# Fitting a nanobody to a Marinobacterium DUF6455 protein

The surface this nanobody covers on the DUF6455 domain-containing protein from Marinobacterium is mostly helical. An acidic stretch, rich in aspartate and glutamate, leads through a short loop into a greasy patch of leucine and phenylalanine.

The target: MGIIRHIDDRLELMGLMLEATGADLARLSGQTLETEFRSAAYRCLGCRREAECERWLSQEHHEDPAPDFCPNSELMNRTRMT

The starting nanobody: QVQLVESGGGLVQAGGSLRLSCAASGRSFIIMSVGWFRQAPGKERESVAAISSIGGITHYADSVKGRFTISRDNSKNTVYLQMNSLKPEDTAVYYCAAGWKGPYTGEEYYRYWGQGTQVTVSS

Modelled complex:
């Protein structure tokens, strides 16, 4: 199990969380977007709550607020399309 | 939901150039990997090129290396495939696809797909 597969799996979880919460990082300006994405990816890579994340995502969500356990919850809630 | 729309296809003479565009509606795909695939009549769909999220890492099929360039403009939420030195064997329906993993050549890694755009290269 290589580090590249781990990174891919974590970015997939982050993407699914963005979808489930209705967050859209494109609402950030261009240069800010890249910086915020990189920071969000790093926070997700260091996250130890992936089991909680997977369980939350297994439930049905229709652009619900991001859960408190997520290290990216503030970013997601700030960029929600609602 | 991310809905992808390809554009820029058409009829071109051999040796010519076309630029395909892939844009998203609904939510952005800036943080996704994007791949271009093509399917000629009677053939299986094959990977052409892929680009990582944000950009920076690219992959190309051997048959198009040096002729095709994948790129992205994150400010426009758009991915491009610049196709130069086109050959009749490049004739196909071209699809863009996006996913959270990649950039890989396997179709199984791409979650969202466009409807495709026809490219026809005449001799």

Numbering runs sequentially along each chain, with no antibody scheme. At the start, the binder's I30 and I31 in CDR1 and I54 in CDR2 cover the patch formed by target L25, L33 and F37. In CDR3, W100, K101, Y104 and Y112 face the acidic stretch, from target D8 to E19.

Every binding verdict here, like every structure, is computed rather than measured. Each variant is built from, and compared with, the best design so far, which we call the working design.

## I to F at position 54

In the variant with I to F at position 54, predicted recognition of the target improves. This CDR2 isoleucine rests against target E34 and F37, and phenylalanine keeps both while also reaching L33. The larger ring plausibly covers more of the greasy patch. The swap joins the working design.

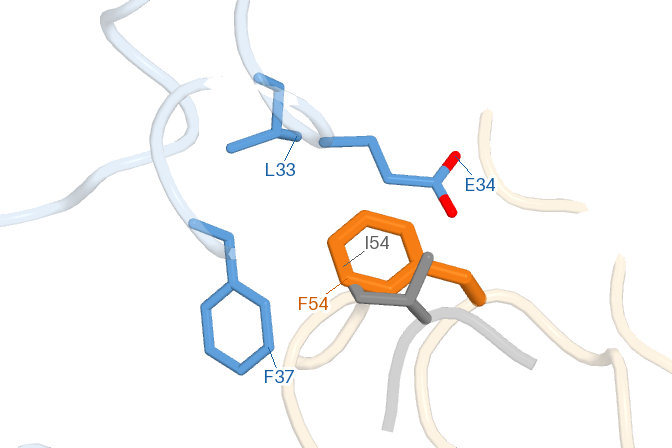
I to F at position 54, with the old side chain in gray, the new one in orange, and target L33, E34 and F37 in blue. Throughout, dashed lines are the polar contacts of just the one model drawn; some don't hold up in repeat predictions, and the text doesn't count them.

## F to Y at position 54

F to Y at position 54 weakens predicted binding. Phenylalanine lies against target L33, E34 and F37, but the tyrosine variant cannot be placed reliably, so its contacts are unknown. One possibility is that the added hydroxyl is costly to bury there. F54 stays.

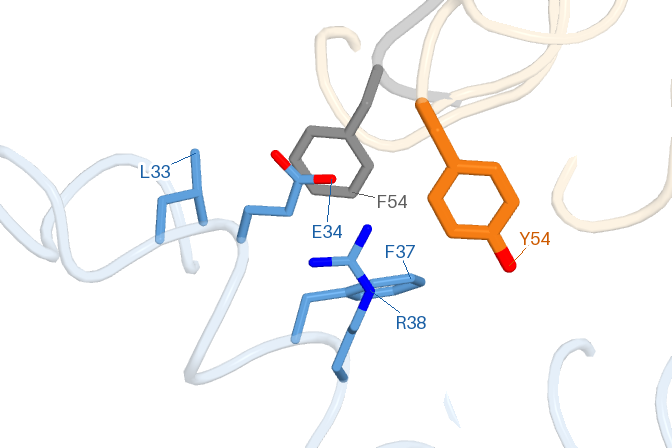
F to Y at position 54, laid onto the earlier design's pose, beside target L33, E34, F37 and R38.

## R to P at position 27 and F to L at position 54

Taken together, R to P at position 27 and F to L at position 54 appear to disfavor modelled binding. Proline removes the CDR1 side chain that hydrogen-bonds to the backbone of target A23, while leucine replaces the ring on target L33, E34 and F37. The new pose is uncertain, and neither swap can be blamed alone. Both are dropped.

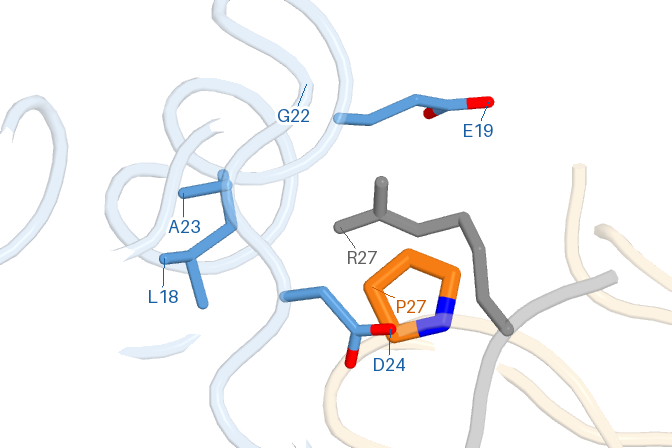
R to P at position 27, near target G22, A23 and D24.

## F to N at position 54

Applied to the working design, F to N at position 54 strongly disfavors predicted binding. No dependable pose emerges, but a small polar amide is probably a poor substitute for a ring against target L33 and F37. The working design keeps F54.

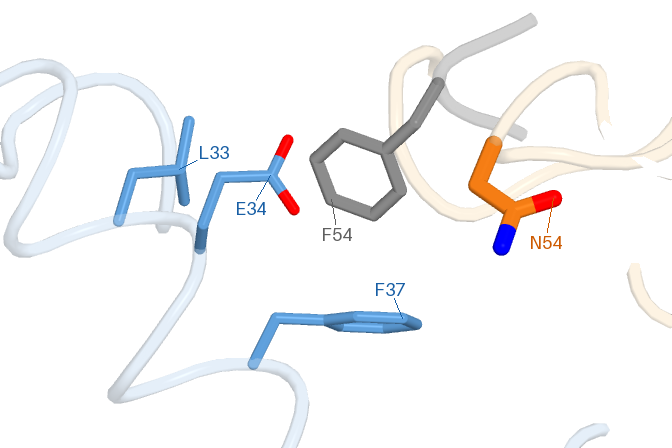
F to N at position 54, with target L33, E34 and F37.

## Y to E at position 112

After Y to E at position 112, the binder is expected to lose affinity. The CDR3 tyrosine hydrogen-bonds to target E19, whereas glutamate finds no lasting partner. A negative charge is likely unwelcome beside this acidic helix, and the swap is left behind.

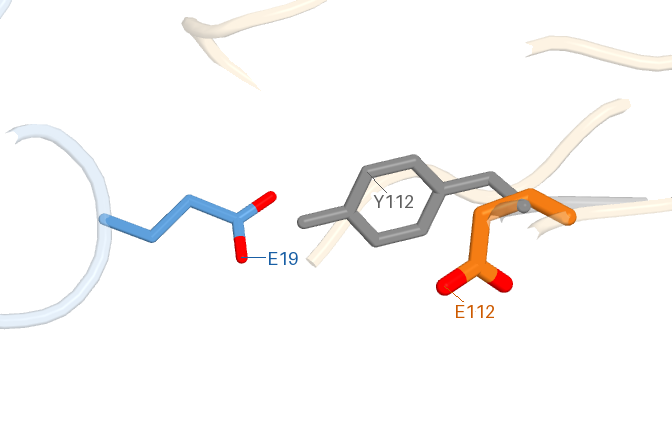
Y to E at position 112, beside target E19.

## S to N at position 28

With S to N at position 28, predicted recognition is far better than in the working design. Serine in this CDR1 position only grazes target D24 and A26. Asparagine hydrogen-bonds to the backbone of target A23 and L25 and settles against D24, which its own backbone also bonds to.

Next door, binder R27 trades its bond to target A23 for contact with G22 and a salt bridge to E63. The longer amide seems to reach backbone groups that serine cannot, anchoring CDR1 on the target's loop. N28 is carried forward.

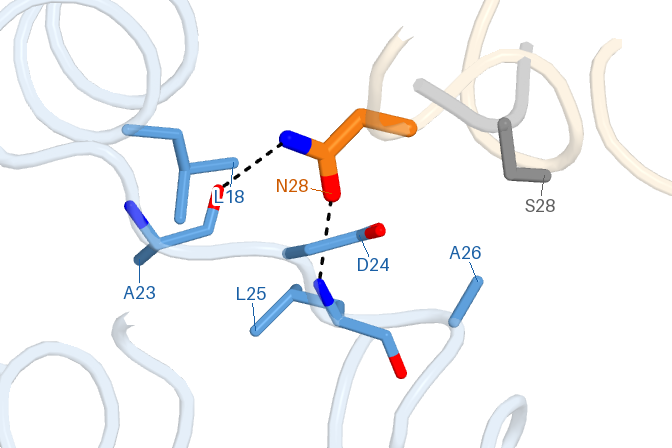
S to N at position 28, among target A23, D24, L25 and A26.

## I to L at position 31

Taken on its own, I to L at position 31 appears neutral for predicted binding. Both isomers sit against target L25 and F37, suggesting some tolerance of shape at this CDR1 site. Elsewhere, binder W100 gains a hydrogen bond to target E19, and binder N28 loses its contacts with target D24. I31 stays.

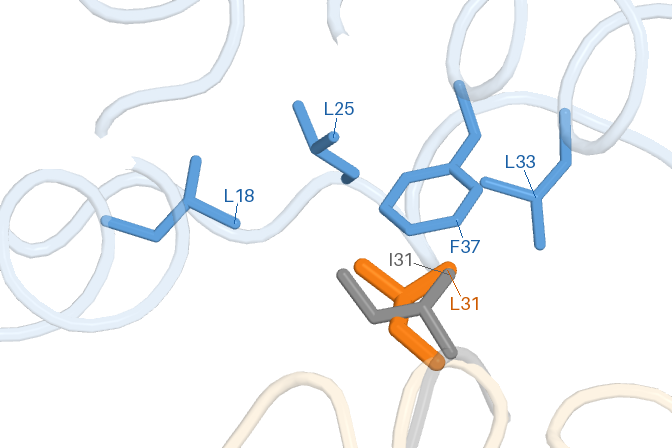
I to L at position 31, with target L18, L25, L33 and F37.

## I to Y at position 30 and Y to E at position 112

Applied together, I to Y at position 30 and Y to E at position 112 strongly disfavor computed binding. Binder I30 touches only target L33, while tyrosine adds L25 and A26, including a hydrogen bond to the A26 backbone. However, binder N28 lets go of target D24, and E112 replaces a hydrogen bond to target E19 with a nearby like charge.

Repulsion probably contributes, since E112 is already unfavorable alone, but the tyrosine may share the blame. Neither is kept.

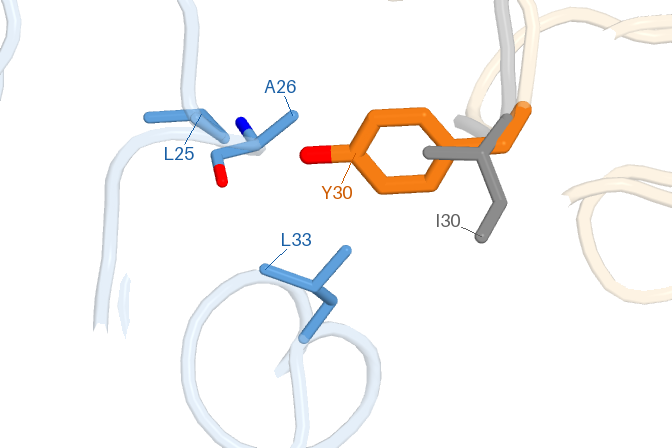
I to Y at position 30, with target L25, A26 and L33.

## R to W at position 27 and Y to D at position 104

After R to W at position 27 and Y to D at position 104, predicted affinity falls sharply. Tryptophan keeps arginine's contact with target G22 and reaches M81, but gives up D24 and the salt bridge to E63. Aspartate loses tyrosine's packing and hydrogen bond with target D8.

Both swaps make the binder more negative against an acidic surface, which may explain the loss despite a new salt bridge from binder R111 to target E19. Both are discarded.

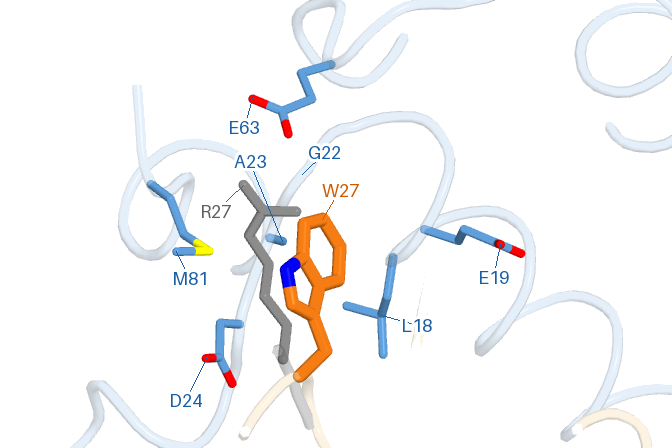
R to W at position 27, near target G22, D24, E63 and M81.

## W to H at position 100

In the variant with W to H at position 100, modelled recognition is poorer. Both CDR3 rings lie on target E12 and G15, and histidine even adds a hydrogen bond to E19, though binder N28 loses touch with target D24. Glycine leaves a shallow hollow on a helix, which the broader tryptophan may fill better. W100 stays.

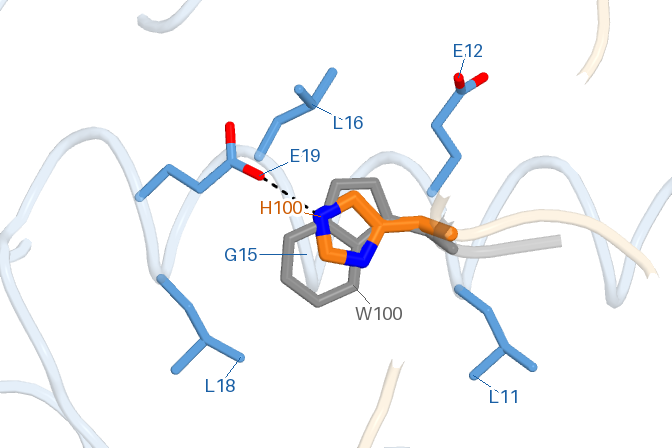
W to H at position 100, with target E12, G15, L18 and E19.

## Y to T at position 104 and Y to E at position 109

Y to T at position 104 and Y to E at position 109 together improve predicted binding. Threonine gives up tyrosine's contacts with target D8, and the backbone of binder G102 hydrogen-bonds to D8 instead. Position 109 has no stable contact before or after.

CDR3 may settle more comfortably, but the contacts do not clearly explain the gain or say which swap earns it. Both enter the working design.

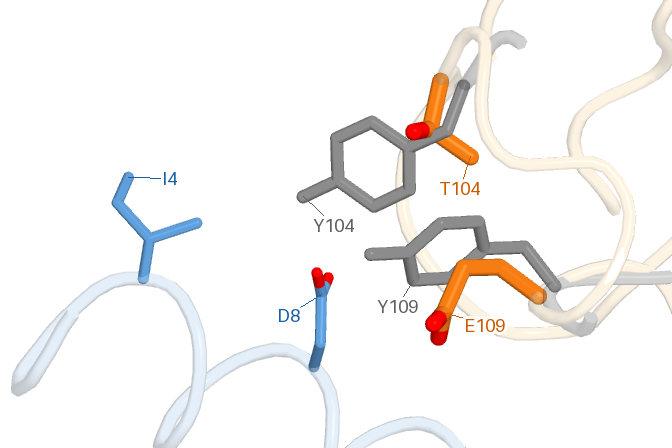
Y to T at position 104 and Y to E at position 109, with target I4 and D8.

## I to R at position 31 and G to N at position 102

As a pair, I to R at position 31 and G to N at position 102 appear to disfavor predicted binding heavily. Arginine still lies against target L25 and F37. Asparagine keeps the backbone bond to target D8 and adds one from its side chain. Binder R111 picks up target L16, while binder N28 loses target D24.

Burying a charge in the greasy patch could be the cost, as could losing glycine's flexibility in CDR3. Neither swap is kept.

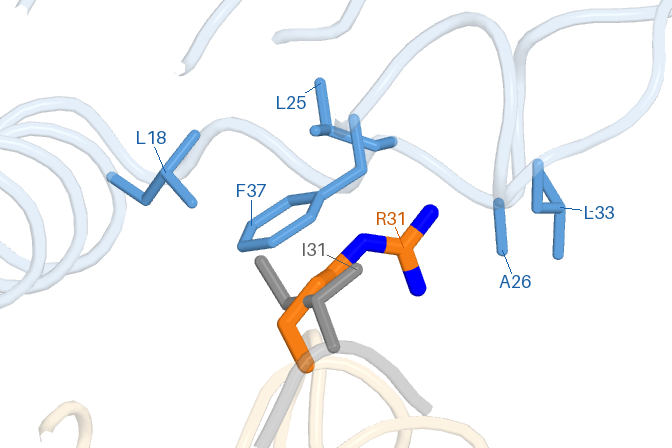
I to R at position 31, among target L18, L25, L33 and F37.

## I to Y at position 30

Applied alone to the working design, I to Y at position 30 disfavors modelled binding. Tyrosine again extends beyond target L33 to L25 and A26, now bonding to both backbones, and binder R111 gains target L16. But binder N28 loses target D24, and binder I31 loses target L25. The bulky ring seems to win its contacts at its neighbors' expense. I30 stays.

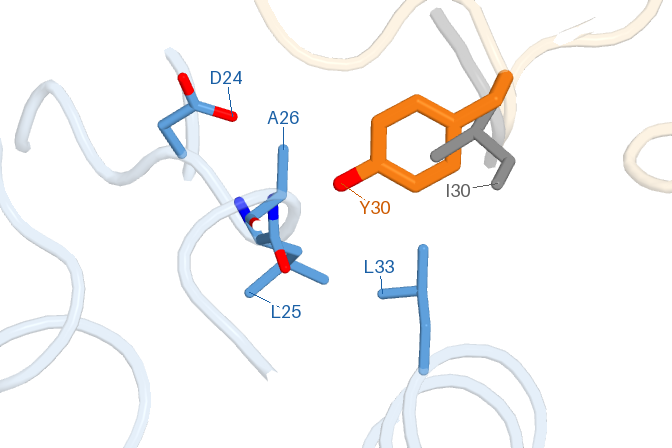
I to Y at position 30, beside target D24, L25, A26 and L33.

## I to M at position 30 and F to S at position 54

After I to M at position 30 and F to S at position 54, the binder shows a predicted loss in affinity. Methionine keeps target L33 and adds A26, but serine holds none of phenylalanine's contacts with L33, E34 and F37. Binder N28 and I31 again lose target D24 and L25, respectively, while binder R111 gains target L16 and a salt bridge to E19.

Uncovering the greasy patch and disturbing CDR1 are both plausible causes. The pair is dropped.

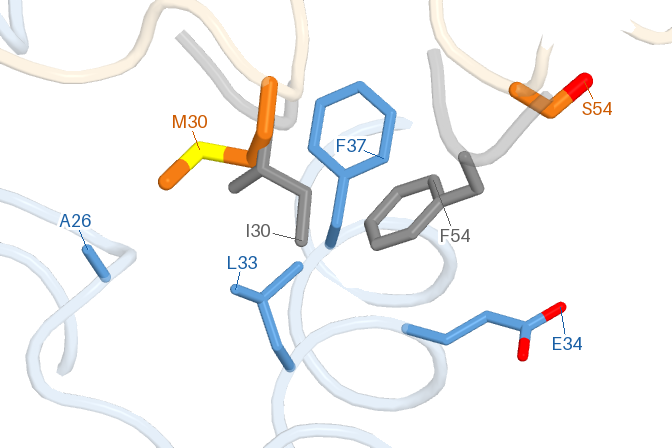
I to M at position 30 and F to S at position 54, with target A26, L33, E34 and F37.

## Y to F at position 112

With Y to F at position 112, predicted recognition is about equal to that of the working design. Without its hydroxyl, the ring loses the hydrogen bond to target E19 and only brushes it. Binder R111 moves its salt bridge from target E12 to E19, perhaps compensating, and binder W100 also loses contact with E12.

The hydrogen bond therefore looks dispensable, so glutamate's earlier penalty more likely reflects its charge or the missing ring. Y112 stays.

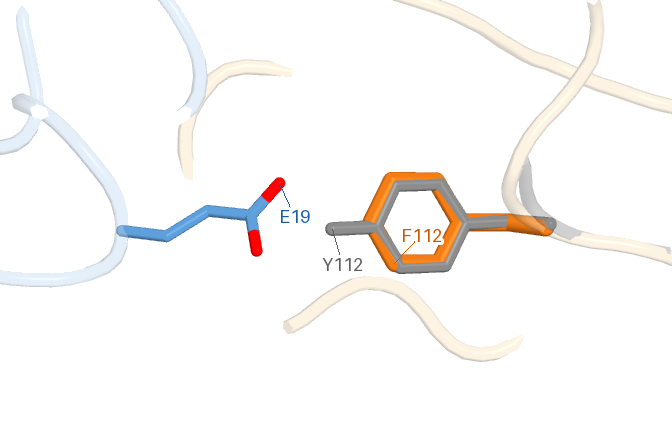
Y to F at position 112, next to target E19.

## F to W at position 54

F to W at position 54 weakens computed binding. Tryptophan touches target L33, E34 and F37 just as phenylalanine does, but binder I31 comes away from target L25, and binder R111 switches from target E12 to E19. The larger ring may nudge the binder out of its fit. F54 is retained.

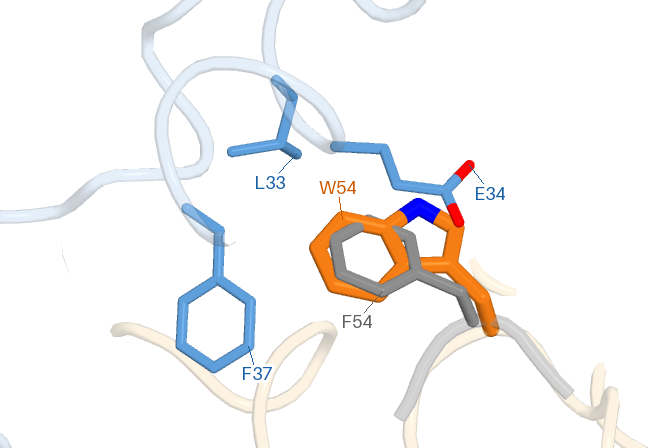
F to W at position 54, with target L33, E34 and F37.

## N to T at position 28 and K to G at position 101

Taken together, N to T at position 28 and K to G at position 101 appear to disfavor predicted binding strongly. Threonine removes the amide that grips the backbone of target A23 and L25. Glycine removes a lysine that lies against target D8 and E12 and forms salt bridges with D9 and E12. Either loss could matter, and the variant's pose is too uncertain to say more. Both swaps are dropped.

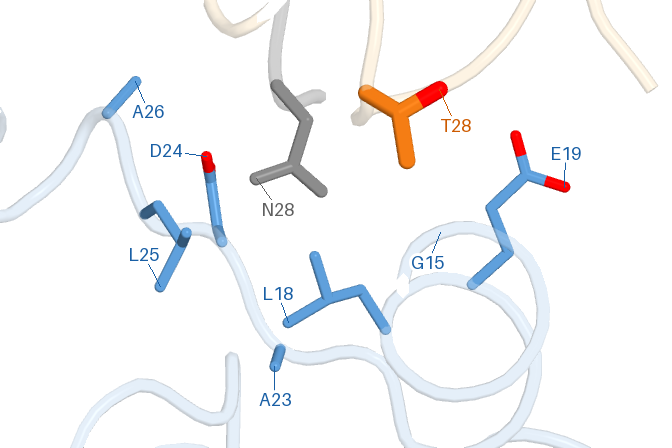
N to T at position 28, near target A23, D24, L25 and A26.

## F to I at position 54

Applied to the working design, F to I at position 54 is roughly neutral for predicted binding. The restored isoleucine touches target L33 and E34 but lacks phenylalanine's contact with F37. The ring's earlier advantage may depend on context, mattering less now that CDR1 and CDR3 have changed. F54 stays.

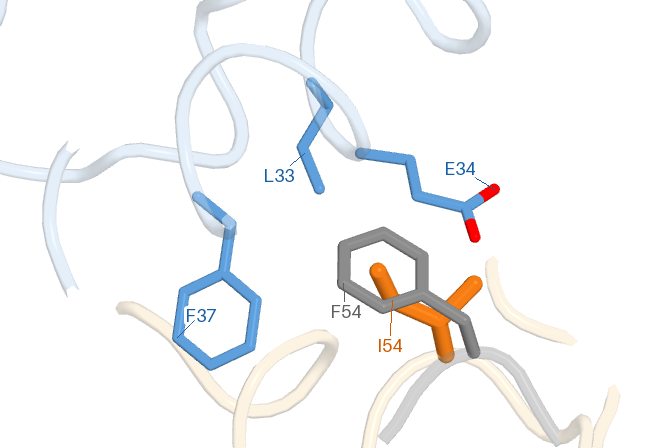
F to I at position 54, beside target L33, E34 and F37.

## The final design

The best design overall carries S to N at position 28, I to F at position 54, Y to T at position 104 and Y to E at position 109. Its predicted binding is far better than the starting nanobody's, and its interface is modelled with confidence.

Its sequence: QVQLVESGGGLVQAGGSLRLSCAASGRNFIIMSVGWFRQAPGKERESVAAISSFGGITHYADSVKGRFTISRDNSKNTVYLQMNSLKPEDTAVYYCAAGWKGPTTGEEEYRYWGQGTQVTVSS

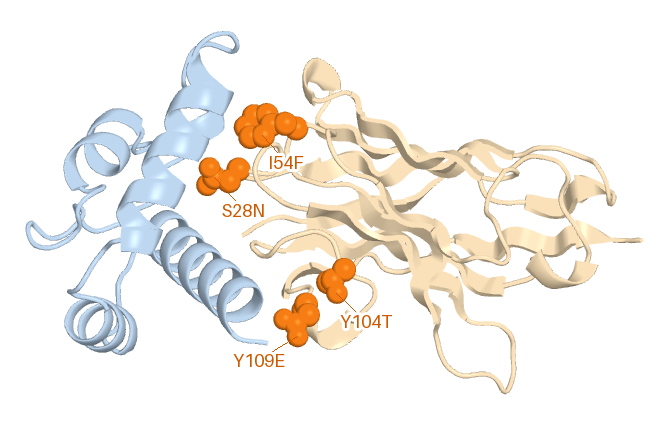
The final complex, with the target in pale blue, the binder in pale orange, and side chains that differ from the start as orange spheres.

## What this target wants from a binder

Around the target's loop, the predictions favor asparagine at binder position 28, bonding to the backbone of target A23 and L25. Binder R27 supports it with a salt bridge to target E63, although its contribution is never isolated.

On the greasy patch, they favor moderately sized hydrophobic side chains: isoleucine at binder position 30, isoleucine or leucine at 31, and phenylalanine at 54, where isoleucine does about as well in the final setting. Tyrosine at 30 and tyrosine, tryptophan or asparagine at 54 all fare worse.

Along the acidic helix, they favor tryptophan over histidine at binder position 100 and an aromatic ring at 112. The favored design also has K101 and R111 forming salt bridges and the G102 backbone bonding to target D8, though none of these is tested alone. Binder T104 and E109 help as a pair without steady contacts of their own.

The predictions argue against placing an acid next to target E19, and against polar or oversized groups on the greasy patch. They also warn against chasing hydrogen bonds for their own sake, since several variants gain one and still lose predicted affinity.